User: A phenylalanine in a loop stands out at this site on a STAS domain-containing protein, and an antibody Fv gathers several side chains around it.

Target: MVQYLNQQLVVSGKIDFENAEQQYQAGLAIIKKQQSFPLVVDLTELEHGSTLALAVLVQWLRETPKNTGLHFKNVPEKMLKIIQACHLQDDLQMI

Starting Fv, numbered sequentially along each chain: VH: QVQLVQSGAEVKKPGASVKVSCKASGYTSDDSTMHWVRQAPGQGLEWMGWISLSSGKTNFAQIFQGRVTLTRDTSISTAYMDLNRLKSDDTAVYYCARVKEYESDDGDILEDVWGAGTTVTVSS VL: DIQMTQSPSSLSASVGDRVTITCQASQDIIILLNWYQQQPGKAPKLLIYDASNLQTGVPSRFSGSGSGTDFTFTISSLQPEDIGTYYCQQRFVTFTFGGGTKLEIK

Modelled complex:
Amino acid sequence: MVQYLNQQLVVSGKIDFENAEQQYQAGLAIIKKQQSFPLVVDLTELEHGSTLALAVLVQWLRETPKNTGLHFKNVPEKMLKIIQACHLQDDLQMI
Amino acid sequence: QVQLVQSGAEVKKPGASVKVSCKASGYTSDDSTMHWVRQAPGQGLEWMGWISLSSGKTNFAQIFQGRVTLTRDTSISTAYMDLNRLKSDDTAVYYCARVKEYESDDGDILEDVWGAGTTVTVSS
Amino acid sequence: DIQMTQSPSSLSASVGDRVTITCQASQDIIILLNWYQQQPGKAPKLLIYDASNLQTGVPSRFSGSGSGTDFTFTISSLQPEDIGTYYCQQRFVTFTFGGGTKLEIK
């Protein structure tokens, strides 16, 4: 599930093949409504930091001001390994 | 071990419809998707759409929107692909493929299983 | 839908040759790119998933690399049983295939 709470984009549950497009569009709608950046993306409740979940995060990132649009909070350890394997460490601002 | 058994070959006239079935044997999980892919004679693979076996949610390639219907019957572990308003260029082998993603400590593992294909011939 | 441009469309090589096939996505797909082999008269078979992961039971002469939009598939030493058509396929939401590369053995 993707929600706007406490001025943050909050991601909870699992992003899988079935729901990825819906979750992407929900997050994009929140991003398009932002009047200032950066927007914090809170991943604390994200289950199973999969490659597909990372792809959704990166696609959101590409829709924001370059290098300073999104800041990612509480990135799951498994997803950190995938980020390193994809050479995305410099693209994602993790806090 | 999962196997996918597809229905037999079909010969149809233009304007008709076809329904191809795909039965999973040894299937115990409903968290996978069933994909439908076709291949015209001498041509490449063309993805048509997928159906979630658990929820019945579907997604289609743009060129098949409005012509293809994907359904499933979980009680008999069978997925169905209906294609209507058939044209001669719909002559192809139609494959079903089950796709399941697993997590592991080192990343994701992807498994797929393909049916043997169903030949659909559309001729006048 | 994401377009996949695959090249070459066909190639002919000798046993023992190194074979390289490329695939380009119309948008960034990270590493969500698979490689399939289809031998004549058979259903496609997954060889490489998520750009570089070798599927169980696939010989180590097959490999894949790349990320973003540009991907490469390599057979390090071509064998007679490698004849067939090879397809790249993206798996971000949809399952778009490349046009295929027909591999023939001299």
């Amino acid at each position: 599930m993707v929600q706007y709470l406490n001025q943050q984009l909050v991601v909870s549950g699992k992003i899988d093949f079935e729901n990825a497009e819906q979750q992407y569009q929900a997050g994009l709608a929140i991003i398009k409504k932002q009047q200032s950046f950066p927007l914090v993306v809170d991943l604390t409740e994200l289950e199973h930091g999969s490659t597909l979940a990372l792809a959704v995060l990166v696609q959101w990132l590409r829709e924001t001001p370059k290098n300073t649009g999104l800041h990612f909070k509480n990135v799951p350890e498994k997803m950190l390994k995938i980020i390193q394997a994809c050479h995305l460490q410099d693209d994602l601002q993790m806090i | 071990q999962v196997q996918l058994v597809q229905s037999g070959a079909e010969v149809k006239k233009p304007g008709a419809s076809v329904k191809v079935s795909c039965k999973a044997s040894g299937y115990t999980s409903d968290d996978s998707t069933m994909h439908w892919v076709r291949q015209a004679p001498g041509q490449g693979l063309e993805w048509m759409g997928w159906i979630s076996l658990s929820s019945g949610k579907t997604n289609f390639a743009q060129i098949f929107q409005g012509r293809v219907t994907l359904t499933r019957d979980t009680s008999i572990s069978t997925a169905y692909m209906d294609l209507n308003r058939l044209k001669s260029d719909d002559t192809a082998v139609y494959y079903c493929a089950r796709v399941k993603e697993y997590e592991s400590d080192d990343g994701d593992i992807l498994e797929d299983v393909w049916g043997a294909g169903t030949t659909v011939t559309v001729s006048s | 839908d994401i377009q996949m441009t695959q090249s070459p469309s066909s190639l002919s090589a000798s046993v023992g040759d190194r074979v390289t096939i490329t695939c380009q996505a119309s948008q960034d797909i990270i590493i969500l790119l698979n490689w399939y082999q289809q031998q004549p008269g058979k259903a496609p078979k997954l060889l490489i998933y998520d750009a570089s992961n070798l599927q169980t039971g696939v010989p180590s002469r097959f490999s894949g690399s790349g990320s973003g939009t540009d991907f490469t598939f390599t057979i390090s030493s071509l064998q007679p049983e490698d004849i067939g058509t090879y397809y790249c396929q993206q798996r971000f939401v949809t399952f778009t295939f490349g046009g295929g590369t027909k591999l023939e053995i001299k």

Expert: All structures and binding effects here are model predictions, and experiments might show otherwise.

User: Light-chain Val93, in CDR-L3, touches target Glu21. Would p.Val93Phe be expected to raise or lower binding?

Expert: Raise it greatly, most likely. The ring reaches target Ala20 and Tyr24 as well as Glu21, probably covering helix surface that valine is too short to bury. This becomes the best design so far.

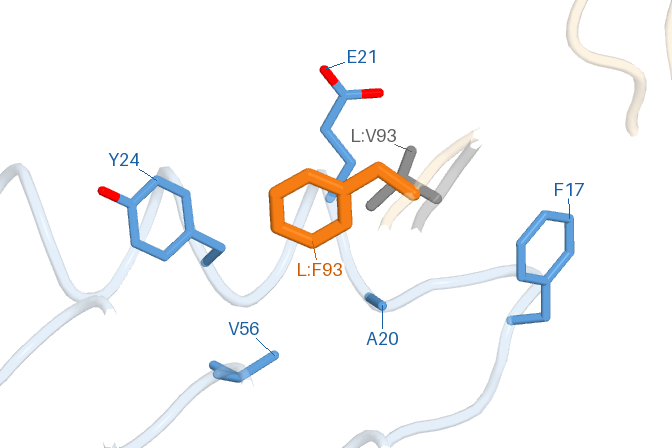
Light-chain p.Val93Phe near target Ala20, Glu21 and Tyr24, with the old side chain gray, the new one orange and target residues blue. Dashes in these pictures mark polar contacts in a single prediction; the text counts only contacts that most of the models share.

User: Light-chain Leu32, in CDR-L1, rests against target Thr51, Leu52 and Ala55. If p.Leu32Val were the only difference from the best design so far, would binding remain the same?

Expert: No, it is predicted to decrease. Valine loses Leu52 and only grazes the other two, apparently too short for this largely nonpolar patch. Leucine stays.

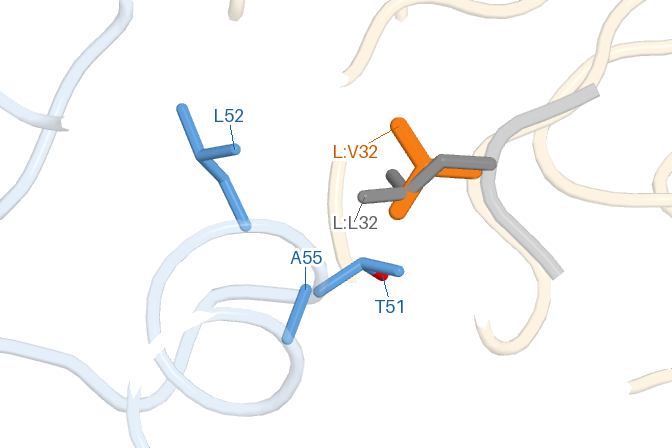
Light-chain p.Leu32Val with target Thr51, Leu52 and Ala55.

User: Heavy-chain Ser55, in CDR-H2, hydrogen-bonds to target Glu18. What's the verdict on p.Ser55Thr?

Expert: Neutral, with predicted binding about unchanged. The hydrogen bond goes, as does light-chain Phe95's contact with target Phe17, suggesting that neither is essential. Serine stays.

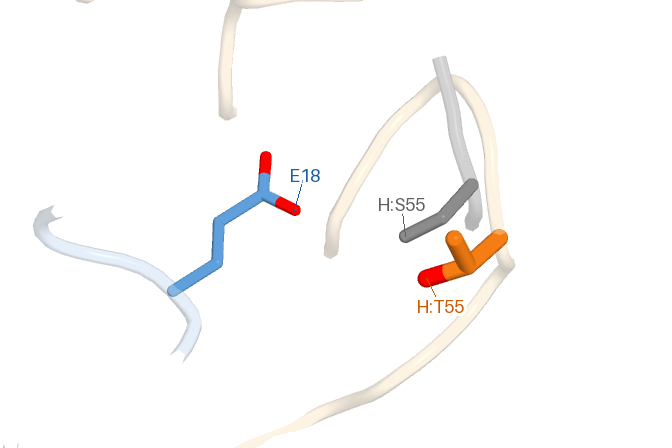
Heavy-chain p.Ser55Thr beside target Glu18.

User: Light-chain Ile31 touches target Thr51 and Cys86. Would the p.Ile31Tyr design bind more weakly than the best design so far, or more strongly?

Expert: More weakly, the model predicts. Tyrosine adds target Leu54, Ala55 and Leu88, and hydrogen-bonds to the backbone of Thr51 and Ala55. However, light-chain Leu32 loses target Thr51 and Leu52, and light-chain Phe92 also loses Leu52. The bulky ring may displace its neighbours, and it is not kept.

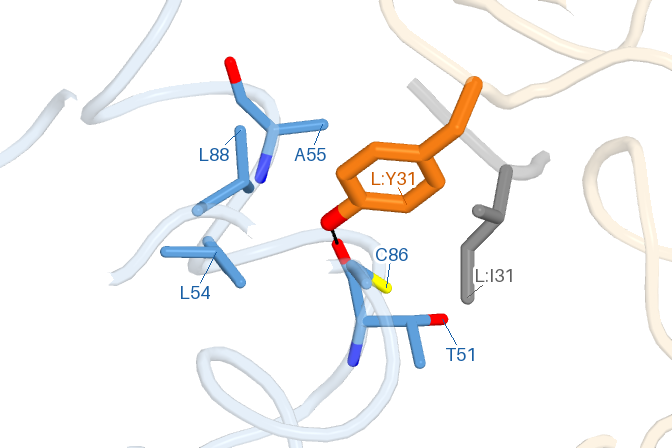
Light-chain p.Ile31Tyr among target Thr51, Leu54, Ala55, Cys86 and Leu88.

User: Light-chain Ile31 still meets target Thr51 and Cys86, while light-chain Asp50, in CDR-L2, only brushes Thr51. In the model, does p.Ile31Leu/p.Asp50Glu tighten or loosen the complex?

Expert: It tightens the modelled complex, and both mutations carry forward. Leu31 keeps only Cys86, while the longer Glu50 hydrogen-bonds to Thr51. Light-chain Ile30 gains target Thr51, light-chain Ser67 gains Cys86 and heavy-chain Glu101 gains Phe17, although heavy-chain Asp108 loses target Ser50 and its bond to Thr51's backbone. Glutamate's reach may help, but this design cannot separate the two mutations.

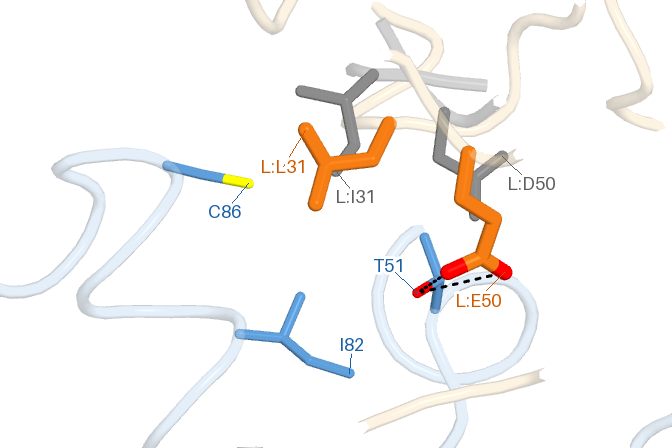
Light-chain p.Ile31Leu/p.Asp50Glu with target Thr51, Ile82 and Cys86.

User: Heavy-chain Glu101, in CDR-H3, now lies against target Phe17. Would p.Glu101Tyr be expected to raise or lower binding?

Expert: Neither; it would likely leave binding about unchanged. Tyrosine touches the same residue, and an aromatic partner seems to offer nothing extra here. Glutamate stays.

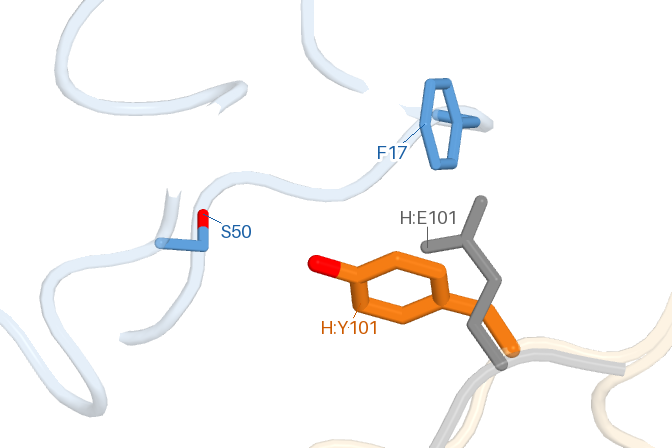
Heavy-chain p.Glu101Tyr near target Phe17 and Ser50.

User: Heavy-chain Glu103 hydrogen-bonds to target His48, and light-chain Phe92 covers target Leu52, Ala55, Val56 and Gln59. With heavy-chain p.Glu103Gly/light-chain p.Phe92Thr, would binding remain the same?

Expert: No, predicted binding decreases. Glycine makes no lasting contact, and threonine only skims target Phe17, Leu52 and Gln59. The salt bridge to target Lys78 passes from heavy-chain Asp108 to Asp105, and heavy-chain Asn59 gains a hydrogen bond to target Glu21. Either shortened side chain could account for the decline, and both mutations are dropped.

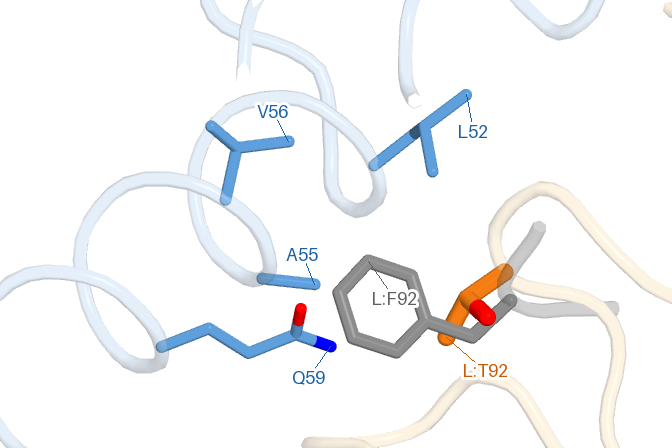
Light-chain p.Phe92Thr with target Leu52, Ala55, Val56 and Gln59.

User: Light-chain Phe92 therefore keeps that helical patch. What's the verdict on p.Phe92Pro?

Expert: Very unfavourable, with much weaker predicted binding. Proline retains only target Leu52, though light-chain Phe93 picks up Gln59. Proline covers little surface and restricts the backbone, so it may also distort CDR-L3. It is discarded.

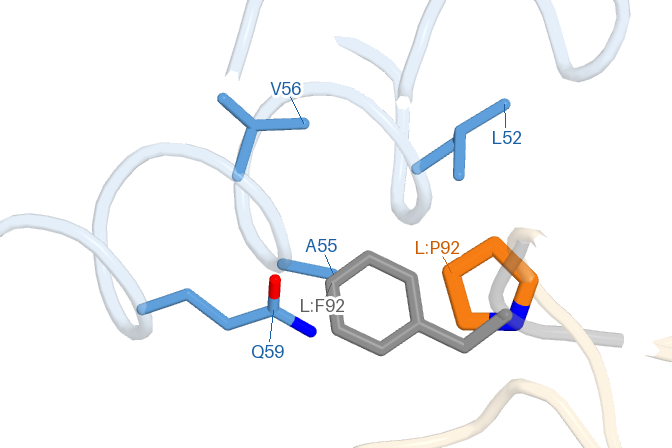
Light-chain p.Phe92Pro facing target Leu52, Ala55, Val56 and Gln59.

User: Light-chain Phe93 contacts target Ala20, Glu21 and Tyr24. Would the p.Phe93Leu design bind more weakly or more strongly?

Expert: More weakly, according to the prediction. Leucine touches the same three residues, so the contacts alone don't explain it. A broad, flat ring may fit here better than the branched leucine or valine. Phenylalanine stays.

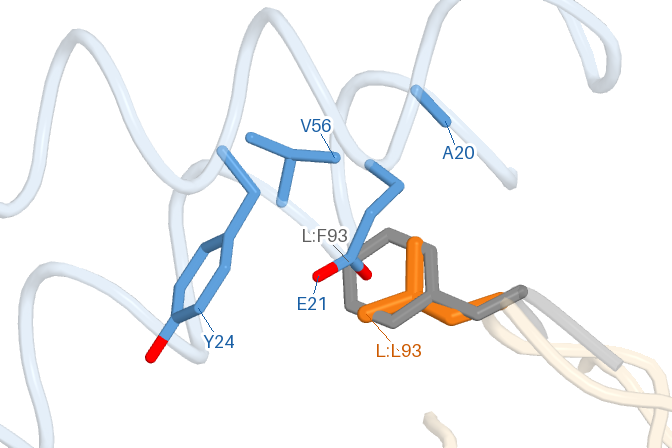
Light-chain p.Phe93Leu near target Ala20, Glu21, Tyr24 and Val56.

User: Heavy-chain Gly107, in CDR-H3, hardly reaches target Lys78. In the model, does p.Gly107Leu tighten or loosen the complex?

Expert: Neither; the modelled complex is about as tight. Leucine only grazes target Lys78 and Ile82, probably burying too little to matter. Glycine stays.

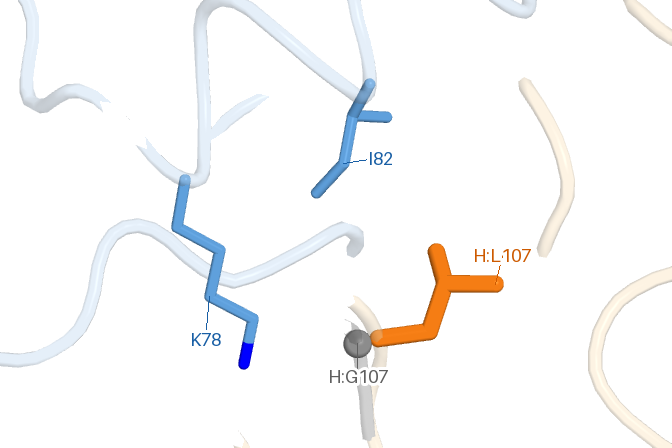
Heavy-chain p.Gly107Leu near target Lys78 and Ile82.

User: Back at light-chain Phe92, against target Leu52, Ala55, Val56 and Gln59, would p.Phe92Leu be expected to raise or lower binding?

Expert: Raise it, most likely. Leucine keeps only Ala55 and Gln59, but light-chain Phe93 now reaches Val56, while heavy-chain Ser55 loses its bond to target Glu18. Leucine may leave room for the neighbouring ring while still covering the helix better than proline or threonine. This is now the best design so far.

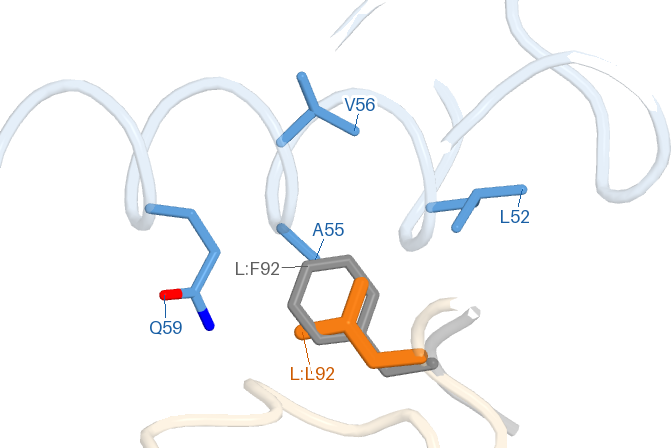
Light-chain p.Phe92Leu with target Leu52, Ala55, Val56 and Gln59.

User: Light-chain Leu32 currently touches target Thr51 and Leu52. If p.Leu32Arg were the only difference, would binding remain the same?

Expert: No, it is expected to decrease. Arginine keeps both contacts and hydrogen-bonds to Thr51, and heavy-chain Ser55 regains its bond to target Glu18, but light-chain Glu50 fits less closely against Thr51. Placing a charge on this largely nonpolar patch probably costs more than the bonds repay. Leucine stays.

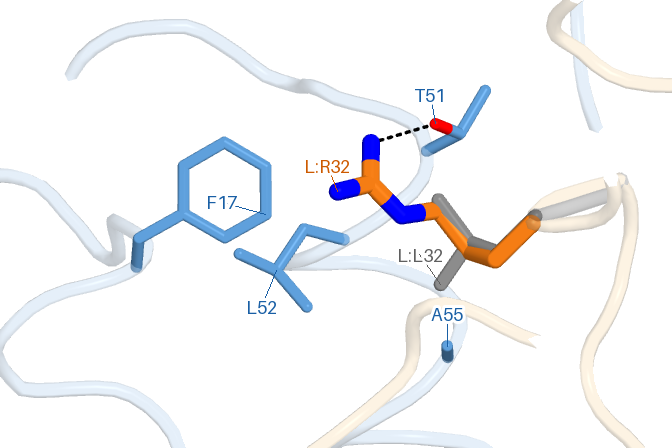
Light-chain p.Leu32Arg with target Phe17, Thr51, Leu52 and Ala55.

User: Heavy-chain Val99 has no lasting contact with the target. What's the verdict on p.Val99Phe?

Expert: Neutral; predicted binding is much the same. Phenylalanine makes no stable contact either. Elsewhere, heavy-chain Tyr102 gains target Phe17, heavy-chain Asp105 and Ser55 bond to target His48 and Glu18 respectively, and heavy-chain Glu103 sits less snugly against His48. These shifts seem to bring no net benefit, and valine stays.

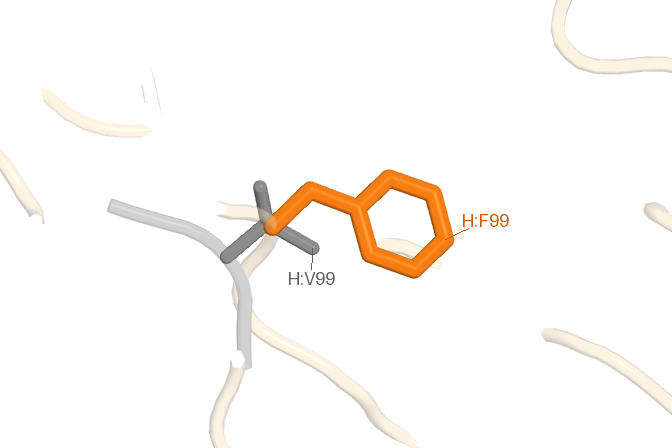
Heavy-chain p.Val99Phe, with no target residue close enough to draw.

User: Light-chain Glu50 rests against target Thr51 and hydrogen-bonds to it. Would the p.Glu50Asp design bind more weakly or more strongly?

Expert: More weakly, in the model. Aspartate scarcely reaches Thr51, and light-chain Asp28 loses its backbone bond to target Gln59, though heavy-chain Asp108 regains target Ser50. Since the charge is the same, glutamate's length probably matters, which suggests it contributed to the earlier paired gain. Glutamate stays.

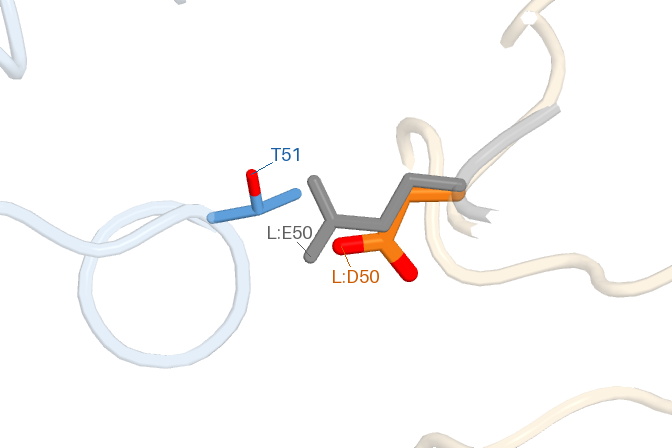
Light-chain p.Glu50Asp beside target Thr51.

User: Heavy-chain Gly107 still just brushes target Lys78. In the model, does p.Gly107Val tighten or loosen the complex?

Expert: Neither; the modelled complex holds about equally well. Valine makes only glancing contact with target Thr51 and Lys78. As with leucine, the position seems too peripheral to matter, so glycine stays.

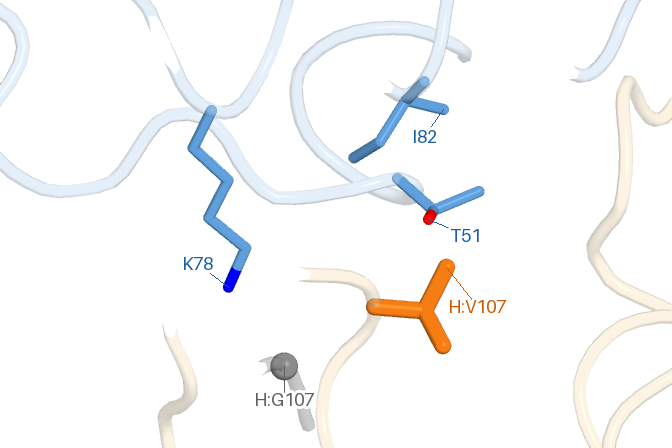
Heavy-chain p.Gly107Val near target Thr51, Lys78 and Ile82.

User: Light-chain Ile30 touches target Thr51, Ala55 and Val58. Would p.Ile30Val be expected to raise or lower binding?

Expert: Raise it, most likely. Valine keeps Ala55 and Val58 and trades Thr51 for Leu54. One carbon fewer may let it settle better against the helix's hydrophobic face. The mutation is kept.

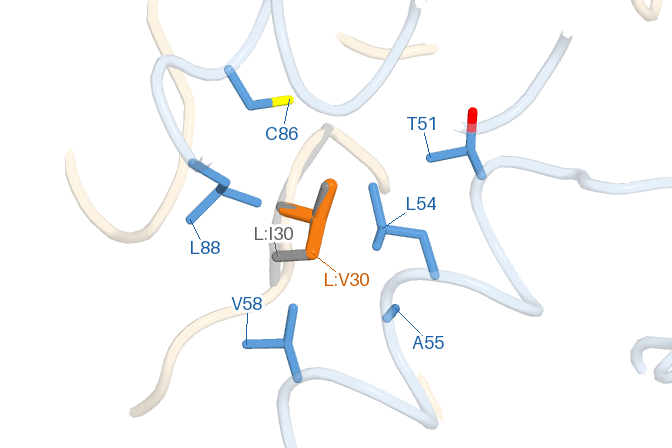
Light-chain p.Ile30Val among target Thr51, Leu54, Ala55, Val58 and Cys86.

User: Which design is best overall?

Expert: That last one, with light-chain p.Ile30Val/p.Ile31Leu/p.Asp50Glu/p.Phe92Leu/p.Val93Phe and the original heavy chain. It is predicted to bind far better than the starting design, and its interface is modelled with confidence.

Final sequences: VH: QVQLVQSGAEVKKPGASVKVSCKASGYTSDDSTMHWVRQAPGQGLEWMGWISLSSGKTNFAQIFQGRVTLTRDTSISTAYMDLNRLKSDDTAVYYCARVKEYESDDGDILEDVWGAGTTVTVSS VL: DIQMTQSPSSLSASVGDRVTITCQASQDIVLLLNWYQQQPGKAPKLLIYEASNLQTGVPSRFSGSGSGTDFTFTISSLQPEDIGTYYCQQRLFTFTFGGGTKLEIK

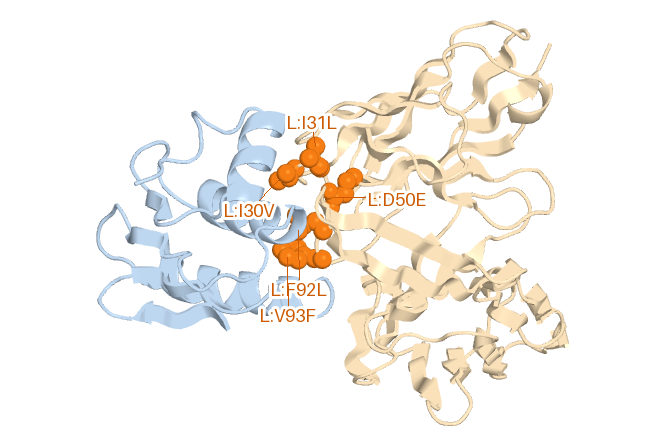
The final complex, with the target pale blue, the Fv pale orange and side chains that differ from the start as orange spheres.

User: What does this target want from a binder?

Expert: The predictions favour closely fitted nonpolar side chains against its helices. At light-chain 93 they favour phenylalanine, spanning target Ala20, Glu21, Tyr24, Val56 and Gln59. Around target Ala55 they favour moderate size, with leucine at light-chain 32 and 92 and valine at 30. Light-chain 50 does better with glutamate, long enough to bond to target Thr51. Light-chain Leu31 meets target Cys86, though its own benefit is untested.

Around this core, target Phe17 lies against heavy-chain Glu101 and light-chain Arg91 and Phe95, and target Glu18 meets heavy-chain Trp50 and Ser52. Acidic side chains pair with the target's basic ones: heavy-chain Glu103 with Lys14, heavy-chain Asp108 with Lys78, and light-chain Asp28 with Arg62. The mutations tried at heavy-chain 55, 99, 101 and 107 make little predicted difference.

On the light chain, the predictions argue against tyrosine at 31, valine or arginine at 32, aspartate at 50, smaller aliphatic residues at 93 and, above all, proline at 92. They favour a good fit alongside neighbouring residues over simply adding bulk or hydrogen bonds.